Interviewer: The target is a bAvd family protein from a Bacteroidota diversity-generating retroelement: MDFRNLYAYQKSFELAMEIFELSKIFPKEEKYSLTDQVRRSSRSVCGNIAEAYRKRIYPNHFISKLTDSDAENSETNVWLEFALKCDYISKDSYDALLLKNIEIGKLINYMVSNPQKFGCVVGHSPKTETETEN

The starting binder is a nanobody, numbered sequentially along its chain: QVQLVETGGGLVQAGGSLRLSCATSGFPFHLINHGWYRQAPGKERELVASITLNGKTNYADSVKGRFTISRDNAKNTISLEMNSLKPDDTAVYYCNIISNSWRGFDNWGQGTQVTVSS

Co-folded model of the target and the binder:
């Protein structure tokens, strides 16, 4: 199973691309501020999911990177709310993006709650690691 | 780059019909509310019709029942079907995206001239 087959990865990548295209309508004054921040945070959701998957033999790293991803997803919500309040996007656009943002959060939380379904064996360590016995 | 290009204007007799088209690019069309505006000589630009990303429409009282706004997500276009045209409908017509406050995006195209003769 490749991380690109993960639903959380696919949905977060799709949202990040939509945010990239949508942020093109933001004022150029935001280029190095709100636009930069929302693009960074939405892309980091994807990157952290991929990293979590590649580190899945280490349960603490798997969970840690997924909670990082969840934090970036929440940060993306904050930036989208600023875009709404600054009148760069409509309430309808914000609500549509928020539904996708919430779906991604649920998918990440499912992975955190079901690590065994993603090749992460909780309570076991590779034979050379002592961390899982603590 | 965000672009909105208006076409379909022309000269028409009172009581006639026209269909305006707005070709869009450079933004995710399916996530954006759109509107048609018009500006007659010596008057302020006014919103005449709007359509949300969910297809909900609103019209200025002066055009209700005569104008129909529509959107095509497959072609990224917005159309304005104008029937029973009156000389008072003479204006340059513009399409634009609409923010939460029903204001147009500050990147107006050239528009398309509609002239209704009596």
């Amino acid at each position: 199973m490749d991380f690109r087959n993960l639903y959380a990865y696919q949905k977060s990548f799709e949202l990040a691309m939509e945010i990239f295209e949508l942020s093109k309508i933001f004022p150029k004054e935001e280029k190095y501020s709100l636009t930069d921040q929302v693009r960074r945070s939405s892309r980091s959701v994807c990157g952290n999911i991929a990293e979590a998957y590649r580190k899945r033999i280490y349960p603490n790293h798997f969970i840690s990177k997924l909670t990082d991803s969840d934090a970036e997803n929440s940060e993306t919500n904050v930036w989208l709310e600023f875009a709404l309040k600054c009148d760069y996007i409509s309430k309808d656009s914000y609500d549509a993006l928020l539904l996708k943002n919430i779906e991604i959060g649920k998918l990440i939380n499912y992975m955190v709650s079901n690590p065994q379904k993603f090749g992460c064996v909780v309570g076991h360590s590779p034979k050379t690691e002592t961390e899982t016995e603590n | 780059q965000v672009q909105l290009v208006e076409t379909g204007g022309g000269l028409v007799q009172a009581g006639g019909s026209l269909r305006l088209s707005c070709a869009t690019s450079g933004f995710p069309f399916h996530l954006i509310n759109h509107g048609w505006y018009r500006q007659a000589p010596g008057k302020e630009r006014e919103l005449v019709a709007s359509i949300t990303l969910n297809g909900k429409t609103n019209y200025a009282d002066s055009v209700k029942g005569r104008f129909t706004i529509s959107r095509d997500n497959a072609k990224n276009t917005i159309s304005l079907e104008m029937n029973s045209l009156k000389p008072d409908d003479t204006a340059v017509y513009y399409c634009n995206i609409i923010s939460n406050s029903w204001r147009g995006f500050d990147n107006w195209g050239q528009g398309t001239q509609v002239t209704v003769s009596s």

Where do they meet?

Designer: The binder covers a helical surface bearing the target's Glu18, Glu21, Leu22 and Ile25, a loop containing Asp87 and Ser90, and the following helix with Asp92 and Ser93. Every structure and binding effect here is computed, not measured.

Interviewer: The binder's Ile98, in CDR3, grazes the target's Ser90. Before I order Ile98Tyr, does it hurt binding?

Designer: Yes, predicted binding suffers. No reliable pose emerges, so I can only guess that the ring fits poorly.

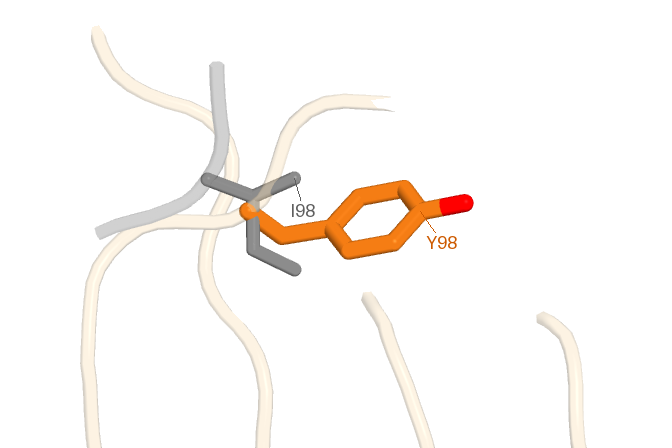
Ile98Tyr, with no target residue near enough to draw; close-ups show old side chains gray, new ones orange and target residues blue. The close-ups each come from a single predicted structure, whose polar contacts are dashed; the text counts only contacts that most of the models share.

Interviewer: Asn33, in CDR1, hydrogen-bonds to the target's Asp92. Would Asn33Gln give me a better binder?

Designer: No, an equivalent one is predicted. Glutamine trades that bond for packing on Ser90, while the binder's Thr52 and Leu53 gain contacts with Asp92, perhaps compensating. We keep the starting design.

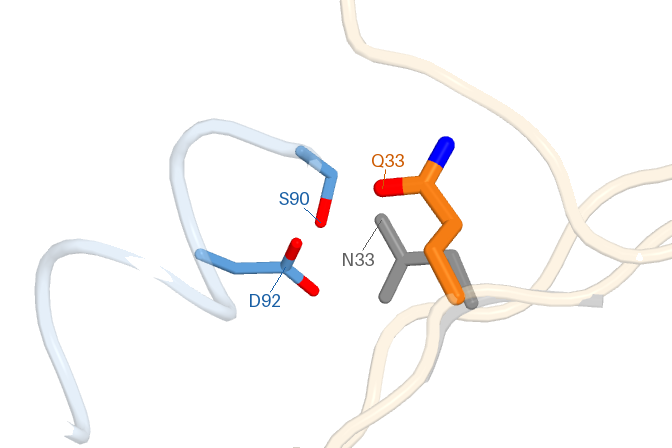
Asn33Gln with target Ser90 and Asp92.

Interviewer: Ser99, in CDR3, brushes the target's Asp87 and Ser90. Suppose Ser99Thr were present. Would the binder be poorer?

Designer: No, it is predicted to be better, and becomes the working design. Threonine hydrogen-bonds to Asp87 and packs against it, and the binder's Ser101 adds a backbone bond there. The branched side chain may hold its hydroxyl in position.

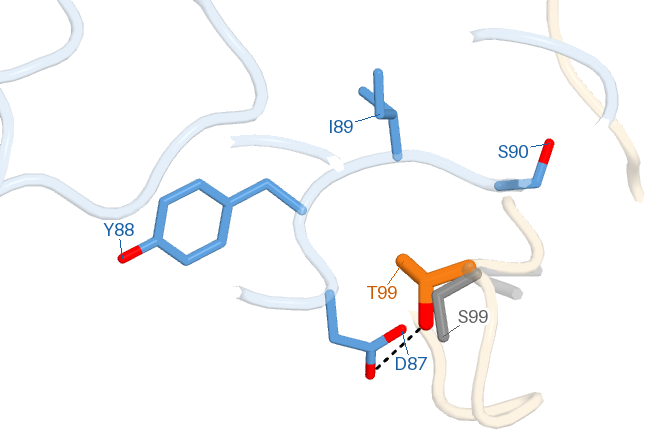
Ser99Thr with target Asp87, Tyr88, Ile89 and Ser90.

Interviewer: Leu53, in CDR2, rests against the target's Asp92. Would Leu53Phe be a stronger or weaker candidate?

Designer: Much weaker, the model suggests, so leucine stays. The ring reaches Ser93 too, but the binder's Arg103 loses its salt bridge with Asp87, and Leu31 and Asn33 lose packing. A poor fit here may shift the whole binder.

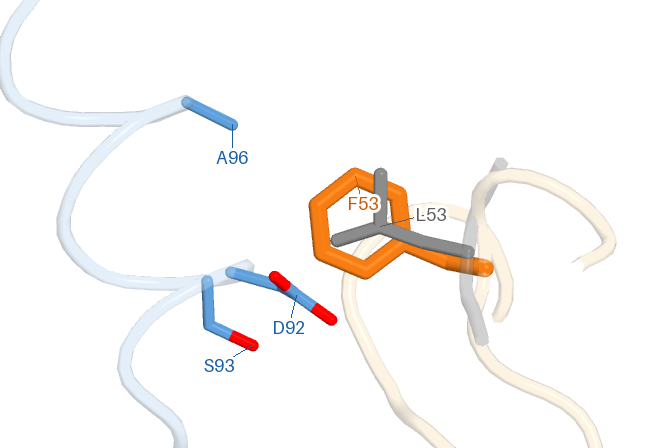
Leu53Phe with target Asp92, Ser93 and Ala96.

Interviewer: In CDR1, Ile32 skims the target's Leu22, Ile25 and Ser93, while Asn33 bonds to Asp92. Say what Ile32Val + Asn33Arg does to the interaction.

Designer: It tightens the modelled interaction, and both mutations carry forward. Valine remains marginal, while arginine packs on Ser90 and forms a salt bridge with Asp92. Leu53's backbone also bonds to Asp92. Charge pairing is a plausible explanation, but this step cannot separate the two mutations.

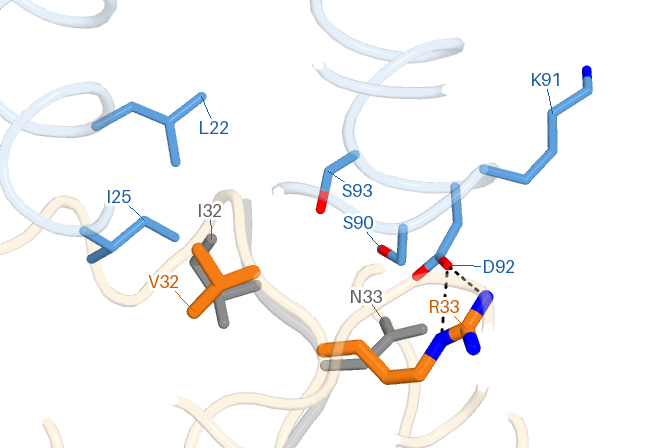
Ile32Val + Asn33Arg with target Leu22, Ile25, Ser90, Lys91, Asp92 and Ser93.

Interviewer: Thr52, in CDR2, now lies against the target's Asp92. Does Thr52Ile hurt binding?

Designer: No, it is predicted to help, and joins the working design. Isoleucine hardly touches Asp92, but the binder's Arg33 gains packing there and a hydrogen bond to Ser90. The benefit may come from positioning that arginine.

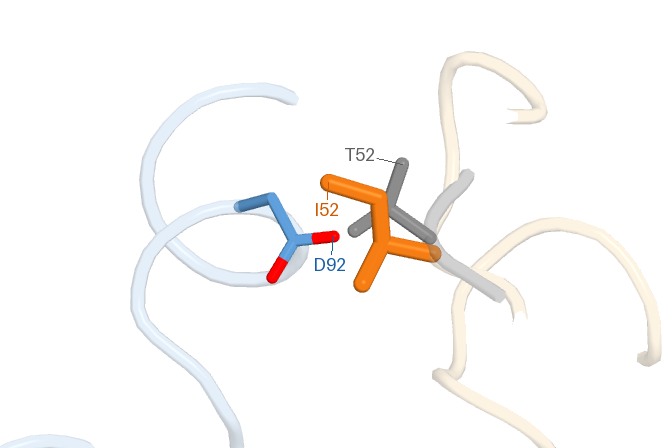
Thr52Ile with target Asp92.

Interviewer: Back to Ile98 and its faint contact with the target's Ser90. Would ordering Ile98Leu get me a better binder?

Designer: No, the prediction is about equal, so isoleucine stays. Leucine touches Ser90 just as lightly. This position seems to accept a similar aliphatic side chain more readily than tyrosine.

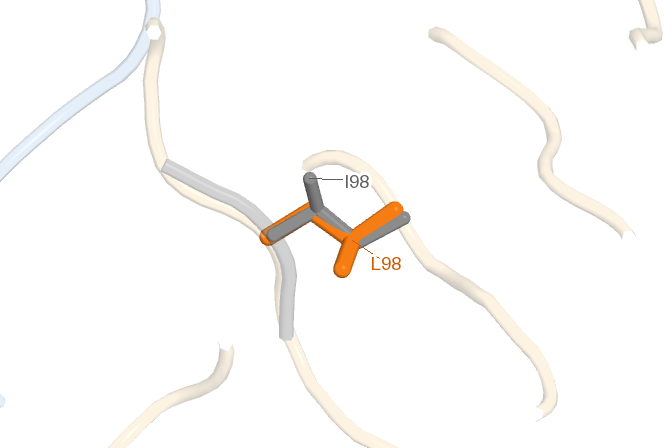
Ile98Leu, with no target residue close enough to show.

Interviewer: Val32 only grazes the target's Leu22 and Ser93. Would Val32Asn make the binder poorer?

Designer: Yes, far poorer in the prediction, and we keep valine. Asparagine brushes Leu22 and Ile25, and neighbouring Arg33 loses its bond to Ser90. A polar amide probably suits these greasy surroundings badly and may unsettle CDR1.

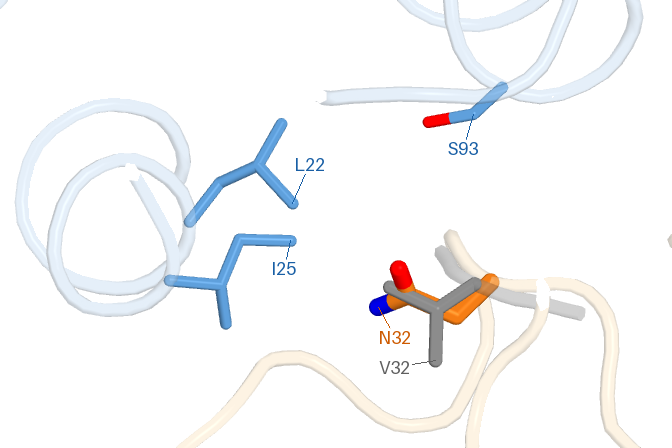
Val32Asn with target Leu22, Ile25 and Ser93.

Interviewer: Leu53 now holds the target's Asp92 through both packing and a backbone hydrogen bond. In this setting, is Leu53Phe stronger or weaker?

Designer: Again much weaker, as modelled, and it is dropped. Phenylalanine packs on Asp92 and Ala96 but loses the backbone bond, while Arg33 loses its Ser90 bond and Asp92 packing. The ring seems to disturb that shared arrangement.

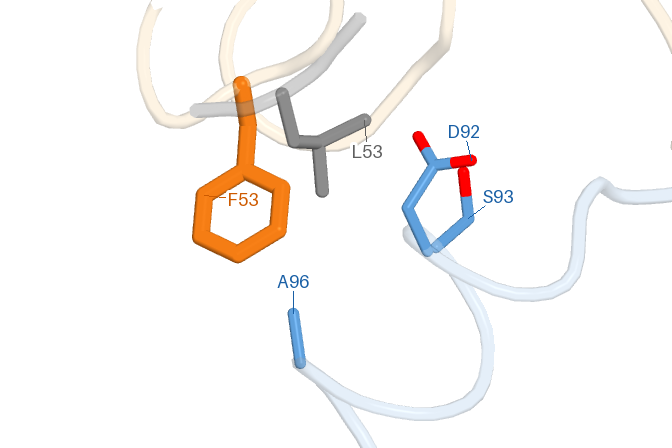
Leu53Phe with target Asp92, Ser93 and Ala96.

Interviewer: Ser101, in CDR3, bonds to the target's Asp87 through side chain and backbone. What does Ser101Gly do?

Designer: It loosens the predicted interaction, so serine stays. Glycine makes no lasting contact, and Thr99 also lets go of Asp87, although the binder's Asn100 gains contacts there. Losing the hydroxyl and adding flexibility probably rearranges the loop.

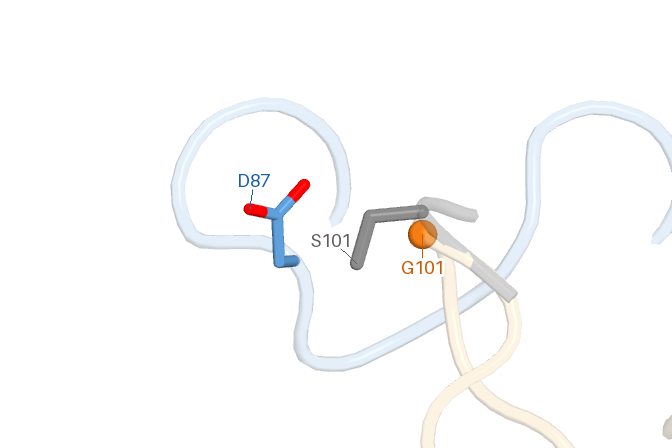
Ser101Gly with target Asp87.

Interviewer: Take those same residues, Ile98 near the target's Ser90 and Ser101 on Asp87. Before I order Ile98Leu + Ser101His, does it hurt binding?

Designer: No, it is computed to be essentially neutral, and neither mutation is kept. Leucine remains peripheral, while histidine preserves both kinds of bond to Asp87 and adds packing. Since Ile98Leu alone is neutral, histidine seems an adequate substitute for serine.

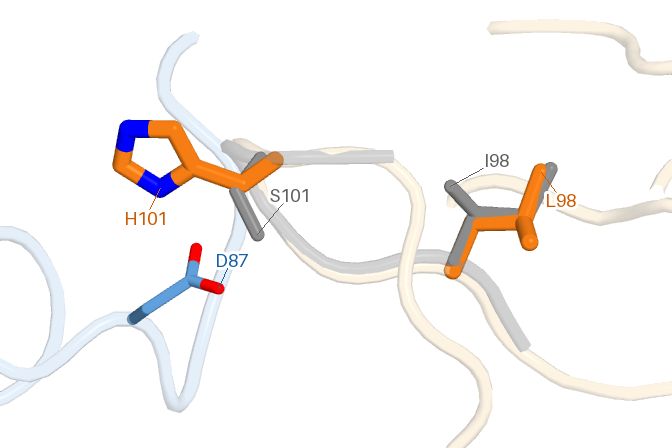
Ile98Leu + Ser101His with target Asp87.

Interviewer: Arg33 packs on the target's Ser90 and Asp92, hydrogen-bonding to the first and salt-bridging to the second. Would Arg33Ile give a better binder?

Designer: No, a far worse one is predicted, so arginine stays. Isoleucine keeps the packing but can make neither polar interaction. Leu53's backbone bond also goes, as does Asn100's packing on Ser90 and Lys91. This polar patch apparently needs a polar partner.

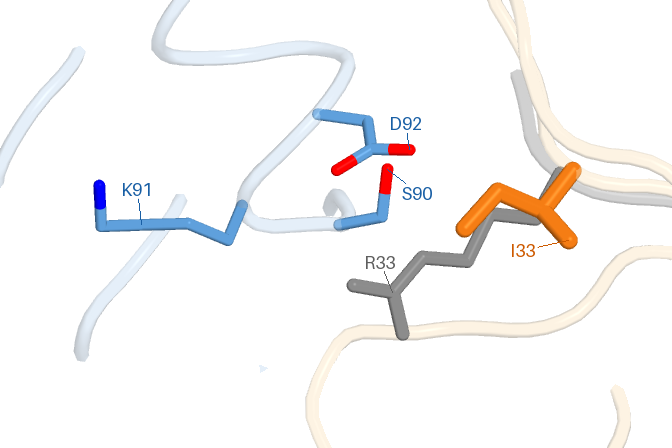
Arg33Ile with target Ser90, Lys91 and Asp92.

Interviewer: Suppose Leu53, with its packing and backbone bond on the target's Asp92, undergoes Leu53Asn. Is the binder poorer?

Designer: Yes, much poorer by prediction, and we discard it. Asparagine keeps those contacts and even bonds to Asp92's backbone, yet Arg33 loses its Ser90 bond and the binder's Ile97 leaves Ile25. An extra hydrogen bond seemingly cannot replace leucine's nonpolar shape.

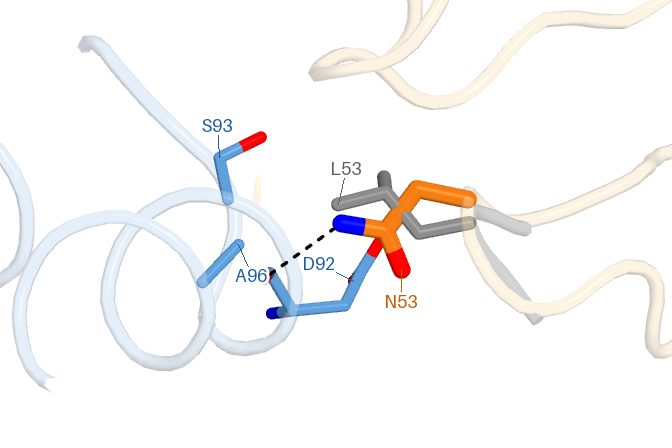
Leu53Asn with target Asp92, Ser93 and Ala96.

Interviewer: From that same leucine on the target's Asp92, would Leu53Lys be stronger or weaker?

Designer: Far weaker, the model says, so leucine remains. Lysine keeps the Asp92 contacts and reaches Ala96, but forms no salt bridge. Arg33 and Ile97 suffer the same losses as with asparagine. Aromatic, polar and charged replacements all fare badly, suggesting a close requirement for leucine's shape.

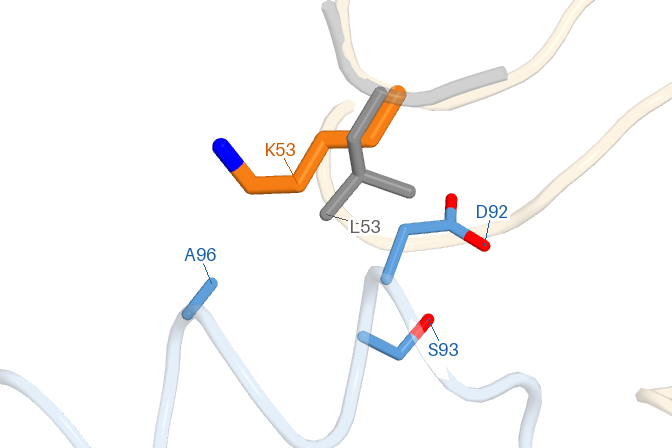
Leu53Lys with target Asp92, Ser93 and Ala96.

Interviewer: In CDR3, Thr99 bonds to and packs on the target's Asp87, and Phe105 rests on Ile25. Say what Thr99Tyr + Phe105Leu does.

Designer: It loosens the computed interaction, and both are left out. Tyrosine abandons Asp87, packing on Ile25 and Tyr88 and bonding to Ile25's backbone. Leucine scarcely reaches Ile25, and Arg33 loses its Ser90 bond. Leaving Asp87 may be the cost, though either mutation could contribute.

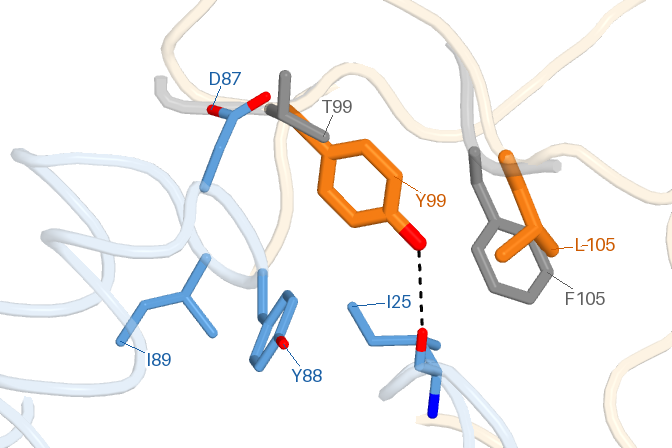
Thr99Tyr + Phe105Leu with target Ile25, Asp87, Tyr88 and Ile89.

Interviewer: Phe105 still packs against the target's Ile25. Before I order Phe105Val, does it hurt binding?

Designer: No, it is predicted to help, and enters the working design. Valine only brushes Ile25, so the contacts don't explain the gain. The ring does appear dispensable, which points suspicion at tyrosine in the previous step.

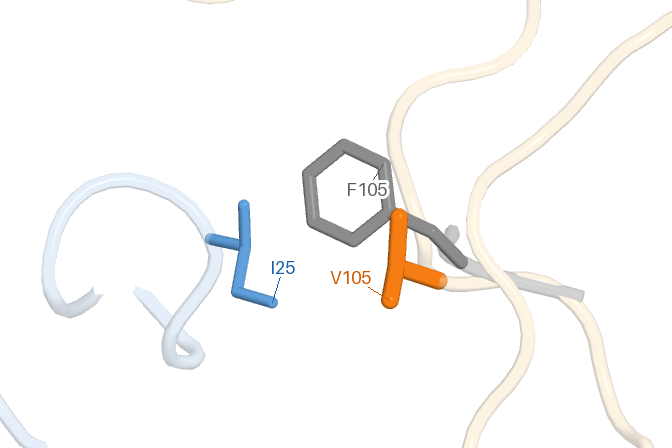
Phe105Val with target Ile25.

Interviewer: Which design comes out best overall?

Designer: The one carrying Ile32Val + Asn33Arg + Thr52Ile + Ser99Thr + Phe105Val, predicted to bind far better than the start, with a confidently modelled interface: QVQLVETGGGLVQAGGSLRLSCATSGFPFHLVRHGWYRQAPGKERELVASIILNGKTNYADSVKGRFTISRDNAKNTISLEMNSLKPDDTAVYYCNIITNSWRGVDNWGQGTQVTVSS

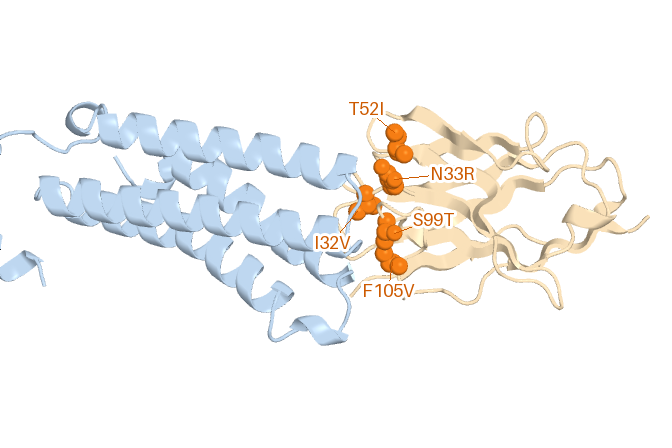
The final complex, with the target pale blue, the binder pale orange and side chains that differ from the start as orange spheres.

Interviewer: What does this target want from a binder?

Designer: The predictions favor polar partners for two target aspartates. At Asp92, the binder's Arg33 supplies a salt bridge while also bonding to Ser90, and Leu53 adds packing and a backbone bond, with Ile52 possibly helping indirectly. At Asp87, they favor threonine at binder position 99 and a hydrogen-bonding side chain, serine or histidine, at 101, alongside Asn100 and Arg103. The binder's Pro28, Leu31 and Ile97 cover the helix from Glu18 to Ile25, though no step varies them.

Modest aliphatic side chains are favored at binder positions 32, 98 and 105. The predictions argue against asparagine at 32, isoleucine at 33, tyrosine at 98, glycine at 101, and phenylalanine, asparagine or lysine at 53. Be wary of a new local contact that comes at the expense of the network around the target's Asp87, Ser90 and Asp92.